# Mutants of a minibinder against a CRM domain-containing protein

The target was a CRM domain-containing protein from the DPANN group, or possibly one domain of it.

Target sequence: MKTIGQRQLGKNGITTNFIETLKDNFKNYENIRISVLKSAGHEKSKVKEYSREILEKLGKNYTSKVIGFTIIIKKWRKPVR

Starting binder sequence: NNEPNFKSEEDRREYRRARRDFYRFASAVVAGMSPGGRHAFIDMIEQTIEEGREYDSDVEYQGLRQGTREVRALL

This is the structural model for those sequences.
Amino acid sequence: MKTIGQRQLGKNGITTNFIETLKDNFKNYENIRISVLKSAGHEKSKVKEYSREILEKLGKNYTSKVIGFTIIIKKWRKPVR
Amino acid sequence: NNEPNFKSEEDRREYRRARRDFYRFASAVVAGMSPGGRHAFIDMIEQTIEEGREYDSDVEYQGLRQGTREVRALL
Repeated sequence: MKTIGQRQLGKNGITTNFIETLKDNFKNYENIRISVLKSAGHEKSKVKEYSREILEKLGKNYTSKVIGFTIIIKKWRKPVR
Repeated sequence: NNEPNFKSEEDRREYRRARRDFYRFASAVVAGMSPGGRHAFIDMIEQTIEEGREYDSDVEYQGLRQGTREVRALL
């Protein structure tokens, strides 16, 4: 299993397809780095909103950290609350 | 402890939060990795912090950098 995957989040935002594809990516990665393109947002607060929404849709066994305009997501084998 | 001298209590709290929150996140992630994986993850994080520097406050940036140095010291 590779350590770190890479994705981009563009102007269409967090669609059903984005989440489905992201879940598929987590079949082969435990960590995924998501670069938020400027077309998807103009404020760091928007990046934080995206991070929260992604975690909501992925579930309790994921955690994230926002750094700059990047979201780092970690999948755990156990729920994290 | 190499904490900078901050102009305000708000800045000091932001720094400490950024440092602590990142340390907790990253140390938990690397704990489950091989030694090579740990270094690769922290290398990617250091690059991400620098790439995002213009989007973060200077105080948050300093906190993220210090937290990362502390995690690397565990490797």

All structures and outcomes here were computed predictions, not measurements, and real binding may differ.

## Helices 1 and 2 against the target's strands

Asp21Asn with Met44Trp was predicted to impair binding relative to the starting design. Asp21 had grazed target Lys65, whereas Asn21 made no lasting contact. Met44 had rested against target Ile4, Arg33 and Ile72; tryptophan lost Ile4, and binder Glu51 lost its salt bridge to target Arg33. The bulky ring may have fitted poorly, but neither mutation was tested alone.

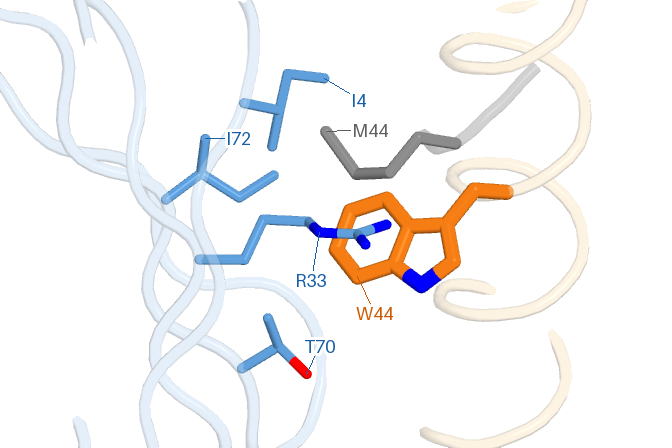
Met44Trp, with the old side chain in gray, the new one in orange, and target Ile4, Arg33, Thr70 and Ile72 in blue. The close-ups each come from a single predicted structure, whose polar contacts are dashed; the text counts only contacts that most of the models share.

Met33Tyr with Ile45Pro was predicted to be severely damaging. Loop residue Met33 had contacted target Thr3, and Ile45 in helix 2 had met target Ile67, but the mutant could not be placed reliably. Proline lacks the backbone NH that a helix needs, so distortion of helix 2 was one plausible cause.

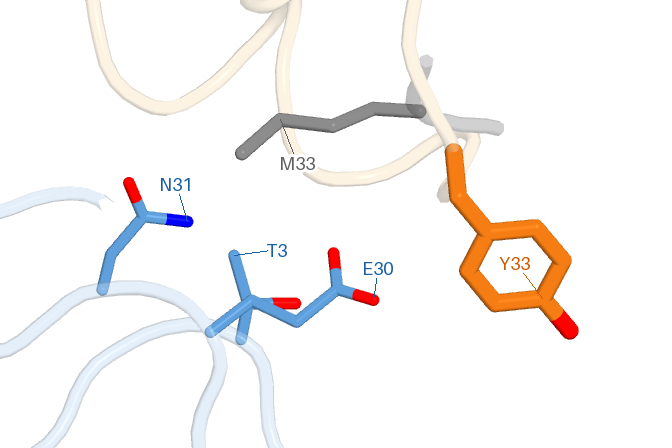
Met33Tyr, overlaid on the earlier design's pose, near target Thr3, Glu30 and Asn31.

Val29Ile, in helix 1, was predicted to improve binding, and this mutant became the current lead. Valine had reached only target Lys74, while isoleucine also reached Trp76. Its extra carbon probably extended the nonpolar contact onto the indole ring in this background.

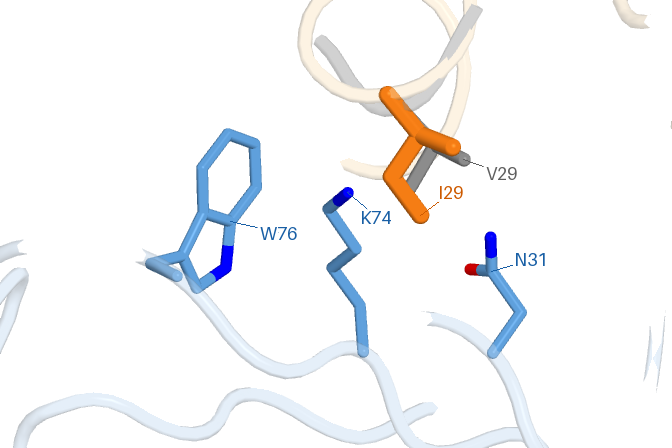
Val29Ile beside target Asn31, Lys74 and Trp76.

Combining Phe22Arg and Glu51Trp was predicted to destabilize the complex greatly. Phe22 had lain against target Lys65, and Glu51 had paired with target Arg33. No dependable binding pose emerged for the mutant. Arginine might have been repelled by that lysine, though its effect could not be separated from the tryptophan's.

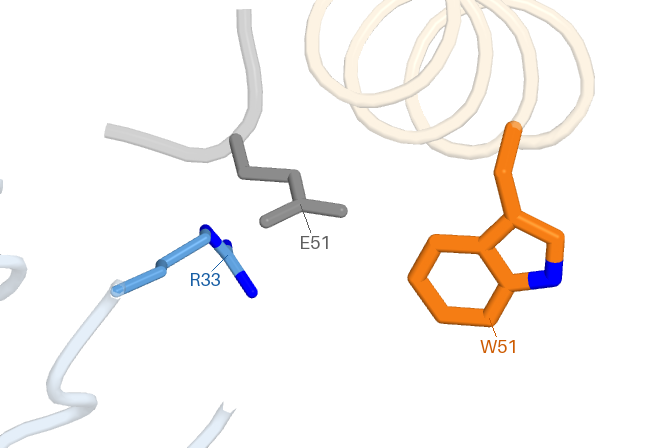
Glu51Trp, overlaid on the earlier design's pose, near target Arg33.

Gly32Asp with Gly37Asp was predicted to be advantageous, and both were carried forward. Neither glycine had made steady contact with the target. Asp32, in helix 1, formed a salt bridge with target Lys74 and leaned on Trp76, despite the like charge of target Glu30 nearby. Asp37, in helix 2, met target Thr3. The new contacts may have helped, as may replacing flexible glycines within helices.

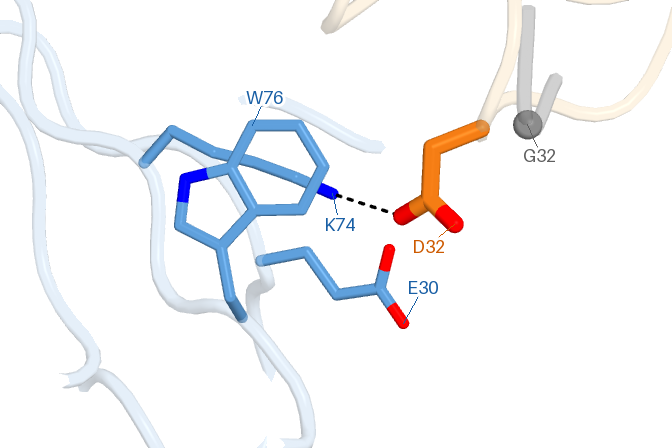
Gly32Asp among target Glu30, Lys74 and Trp76.

## Around target Lys44 and the Lys65–Phe69 stretch

The mutant carrying Ala40Leu and Asp56Gln was predicted to impair binding. Leu40 brushed target Met1 and Ile4, where alanine had no steady contact. Loop residue Asp56 had made a salt bridge to target Lys44 and a hydrogen bond to the backbone of target Gly68; glutamine kept neither. Binder Tyr55 switched its hydrogen bond from target Lys38 to Lys44, and binder Phe22 and Phe25 lost packing. Removing the carboxylate was a likely, though unisolated, cause.

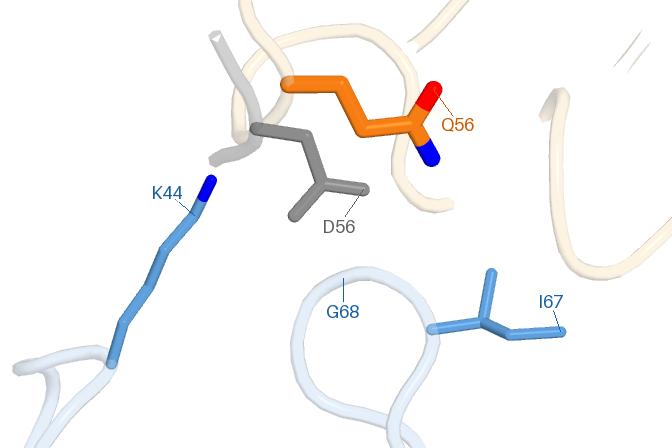
Asp56Gln with target Lys44, Ile67 and Gly68.

Phe22Met was predicted to stabilize the complex and joined the current lead. Methionine kept the contact from helix 1 to target Lys65 and added Ile67, against which binder Ile45 also settled. A flexible nonpolar chain may have suited this strand better than a rigid ring.

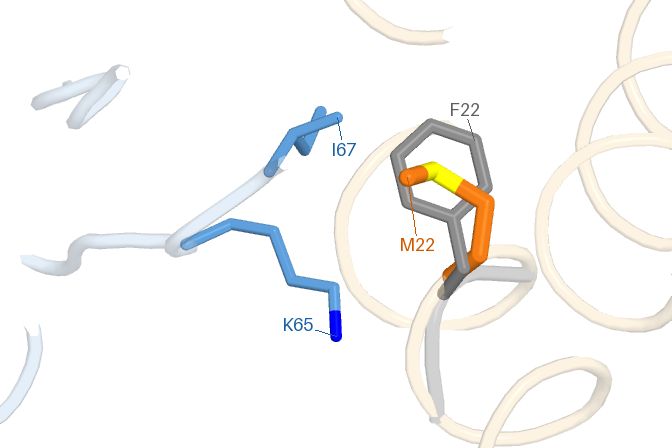
Phe22Met next to target Lys65 and Ile67.

Tyr55Thr, in helix 2, was predicted to be tolerated, without displacing the current lead. Threonine lay against target Gly68 and Phe69 as tyrosine had, suggesting that covering this loop did not require an aromatic ring.

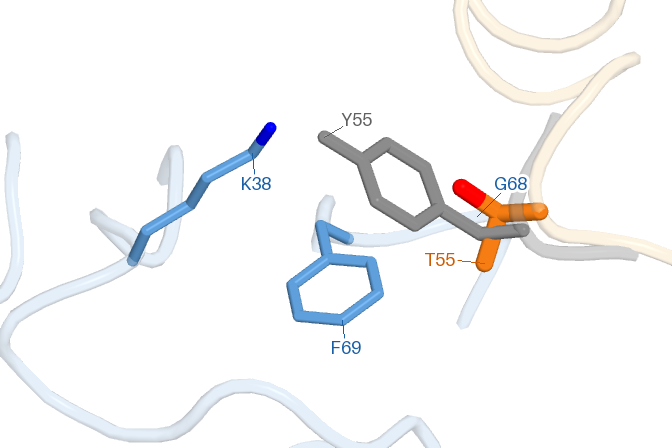
Tyr55Thr near target Lys38, Gly68 and Phe69.

Predicted binding was essentially unchanged by Asp56Glu, so aspartate stayed. Glutamate preserved both the salt bridge to target Lys44 and the hydrogen bond to the backbone of target Gly68. The site apparently accepted a longer side chain that still ended in a carboxylate.

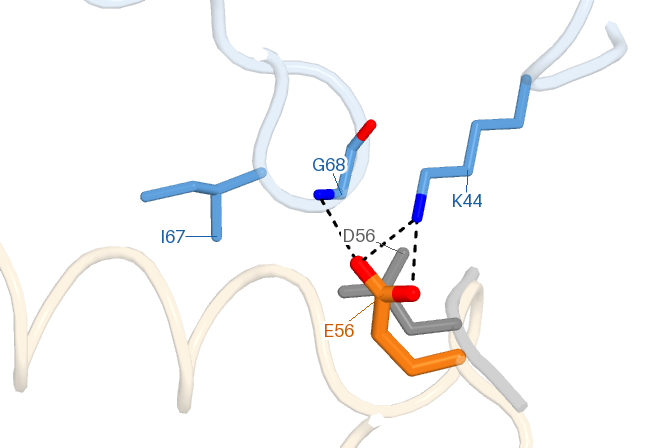
Asp56Glu with target Lys44, Ile67 and Gly68.

## Near target Trp76 and Thr3

The reversion Ile29Val was predicted to be neutral, and isoleucine was retained. Valine kept target Lys74 but gave up Trp76, the contact that had accompanied isoleucine's earlier advantage. Binder Asp32 now also touched that tryptophan, perhaps making the extra carbon less important.

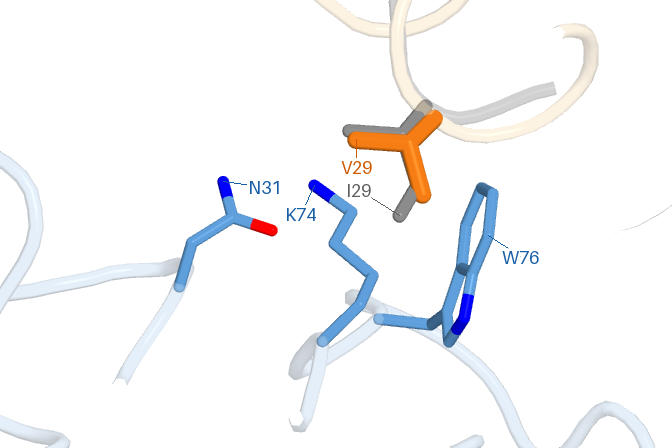
Ile29Val beside target Asn31, Lys74 and Trp76.

Asp37Ser was predicted to be tolerated but was not adopted. In the current lead, Asp37 no longer held a steady contact, and serine only skimmed target Thr3. This hinted that binder Asp32 mattered more in the earlier pair, although a benefit from simply replacing Gly37 remained possible.

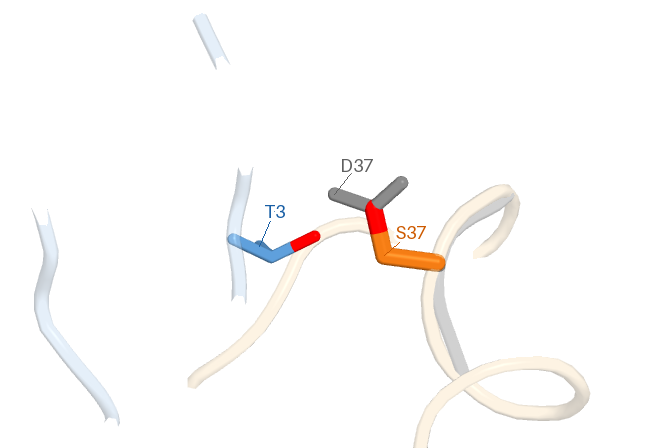
Asp37Ser near target Thr3.

## The target-facing side of helix 2

Thr48Lys was predicted to destabilize the complex. Lysine still lay against target Ile67 and Thr70 but lost threonine's hydrogen bond to target Arg33. Binder Asp32, Phe41 and Met44 also lost contacts with target Trp76, Asn31 and Ile4, respectively, while binder Ile29 gained one with target Asn31. A long, positive side chain near the arginine probably unsettled the wider fit.

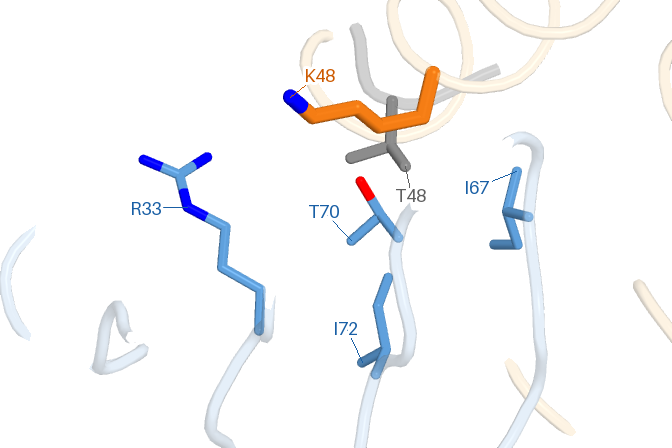
Thr48Lys among target Arg33, Ile67, Thr70 and Ile72.

Tyr55Trp made no appreciable difference to predicted binding, and tyrosine remained. The larger ring kept target Gly68 and Phe69 and also reached Lys38. Together with the threonine mutant, this suggested that side-chain size mattered little here.

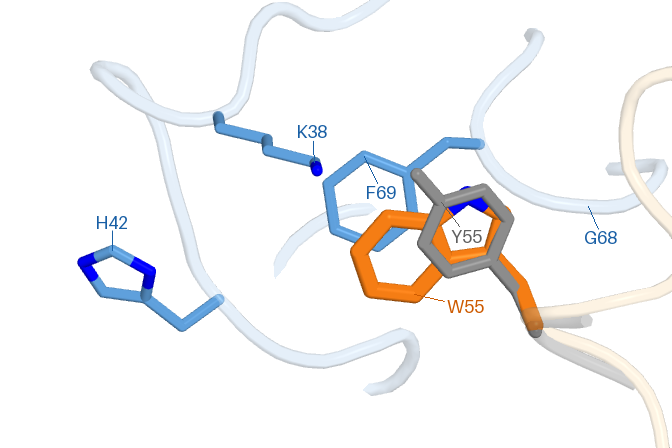
Tyr55Trp with target Lys38, His42, Gly68 and Phe69.

Together, Ala28Phe and Phe41Gln were predicted to be strongly damaging. Phe28 touched target Trp76, as alanine had. Position 41 exchanged target Asn31 for Ile4, and binder Ile45 came away from target Ile67. A polar glutamine may have weakened nonpolar packing, or the new ring may have crowded helix 1; this mutant could not distinguish the two.

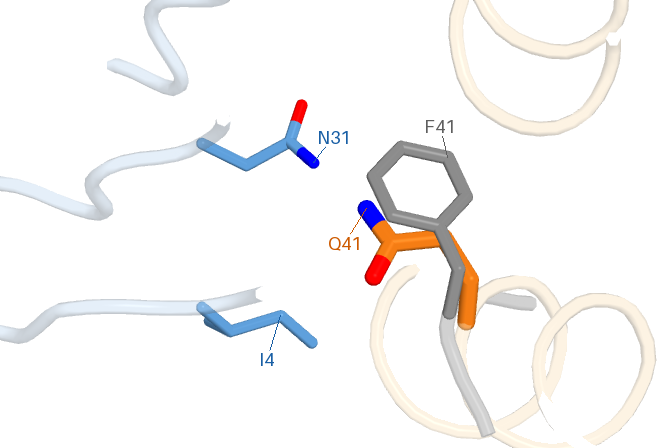
Phe41Gln near target Ile4 and Asn31.

## Helix 3

Leu64Val was predicted to be tolerated, leaving the current lead in place. Leucine had only grazed target Lys65 and Ile67, and the shorter valine made no stable contact, so there was probably little to lose.

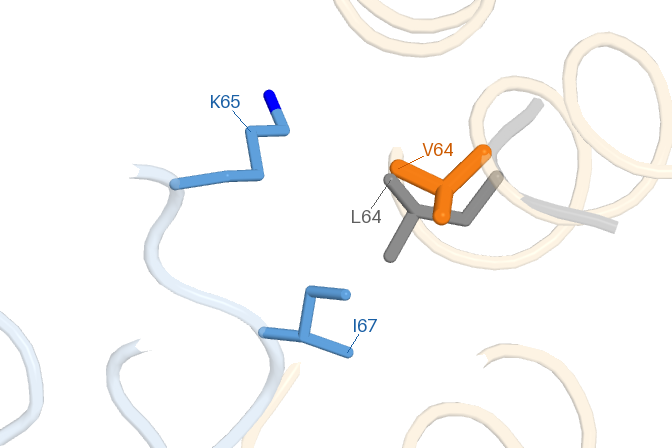
Leu64Val near target Lys65 and Ile67.

For Glu60Gln, the predicted effect was negligible, and glutamate was kept. Its salt bridge to target Lys44 became a glancing contact in the mutant. Binder Asp56 paired with the same lysine, which may have made a second acidic partner dispensable.

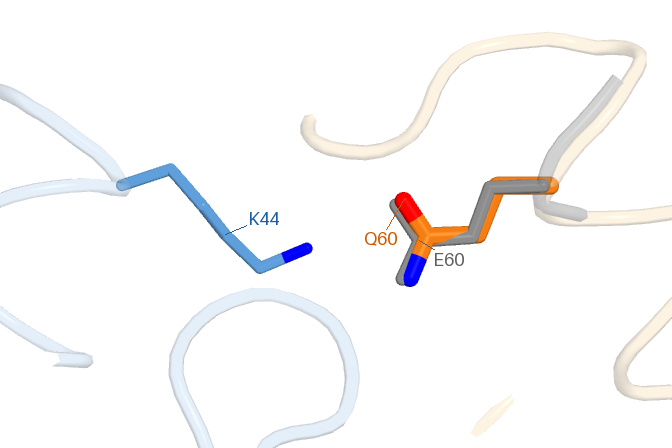
Glu60Gln beside target Lys44.

## Across the target's sheet

Phe25Ile, in helix 1, was predicted to be neutral and was not carried forward. Phenylalanine had covered target Ser64, Lys65 and Ile72, whereas isoleucine kept only Lys65, and binder Phe41 left target Asn31. A new salt bridge from binder Asp21 to target Lys65 and a contact from binder Ala40 to target Met1 may have compensated.

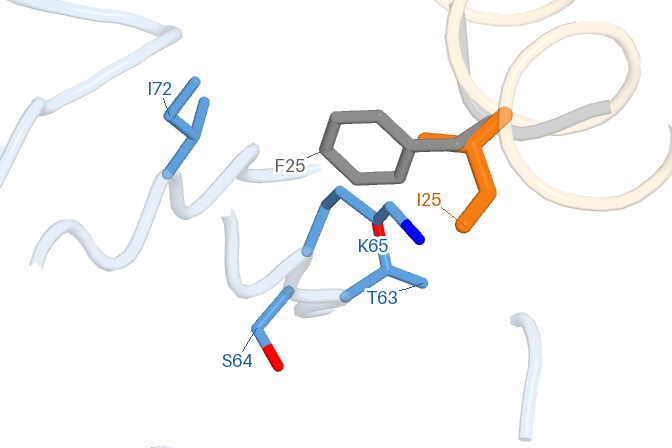
Phe25Ile with target Thr63, Ser64, Lys65 and Ile72.

The charge reversal Glu51Lys, in helix 2, was predicted to be tolerated, and the current lead stood. The salt bridge to target Arg33 disappeared, and lysine found no steady partner. That ion pair apparently contributed little, as is common when such pairs are exposed to water.

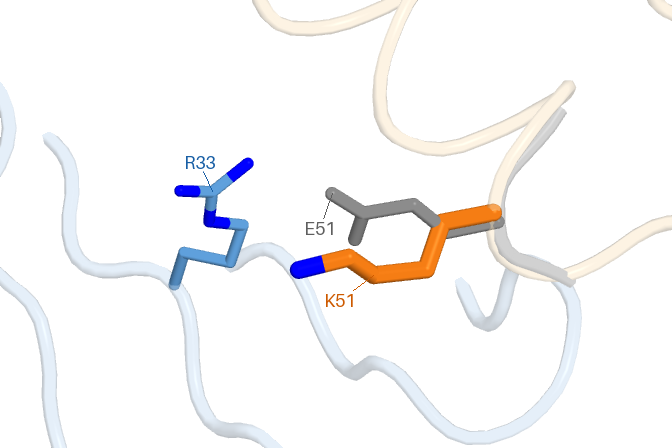
Glu51Lys near target Arg33.

Phe25Leu with Phe41Leu was predicted to impair binding severely. Leu25 kept target Lys65 and Ile72 but traded Ser64 for Lys74, while position 41 moved from target Asn31 to Ile4. Binder Ile29, Asp32 and Met44 lost target Lys74, Trp76 and Ile72, respectively, although binder Ala28 and Ile29 found new contacts. Both mutants lacking Phe41 fared badly, which implicated that ring, but it was never changed alone.

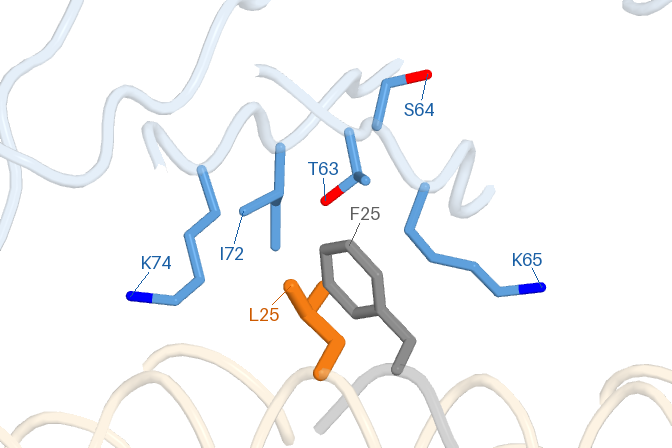
Phe25Leu with target Thr63, Ser64, Lys65, Ile72 and Lys74.

## The whole interface

The best design carried Phe22Met, Val29Ile, Gly32Asp and Gly37Asp, which together were predicted to improve binding greatly over the start.

Final binder sequence: NNEPNFKSEEDRREYRRARRDMYRFASAIVADMSPGDRHAFIDMIEQTIEEGREYDSDVEYQGLRQGTREVRALL

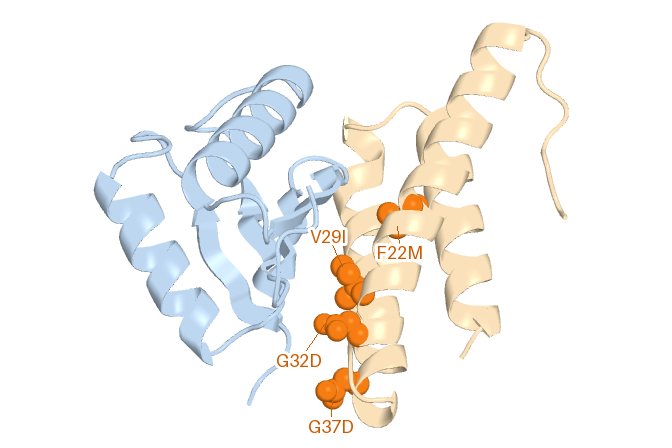
The final complex, with the target in pale blue, the binder in pale orange and side chains that differ from the start as orange spheres.

The predictions favored a nonpolar binder face over the target's strands, with Met22, Ile45 and Ile49 on target Ile67, and Phe25 and Met44 on target Ile72. Beside target Lys74 and Trp76, they favored binder Ile29 and an acidic Asp32, with valine serving about as well at 29 in the final background. They also supported a small hydrogen-bonding residue at binder position 48 for target Arg33, and either aspartate or glutamate at 56 for target Lys44 and Gly68.

Binder positions 25, 37, 51, 55, 60 and 64 accepted the single substitutions tried. The clearest mutation to avoid was Thr48Lys. With less certainty, because each came paired with another mutation, the predictions also argued against proline in helix 2, arginine at 22, bulky rings at 28 or 44, removing the charge at 56, and replacing Phe41.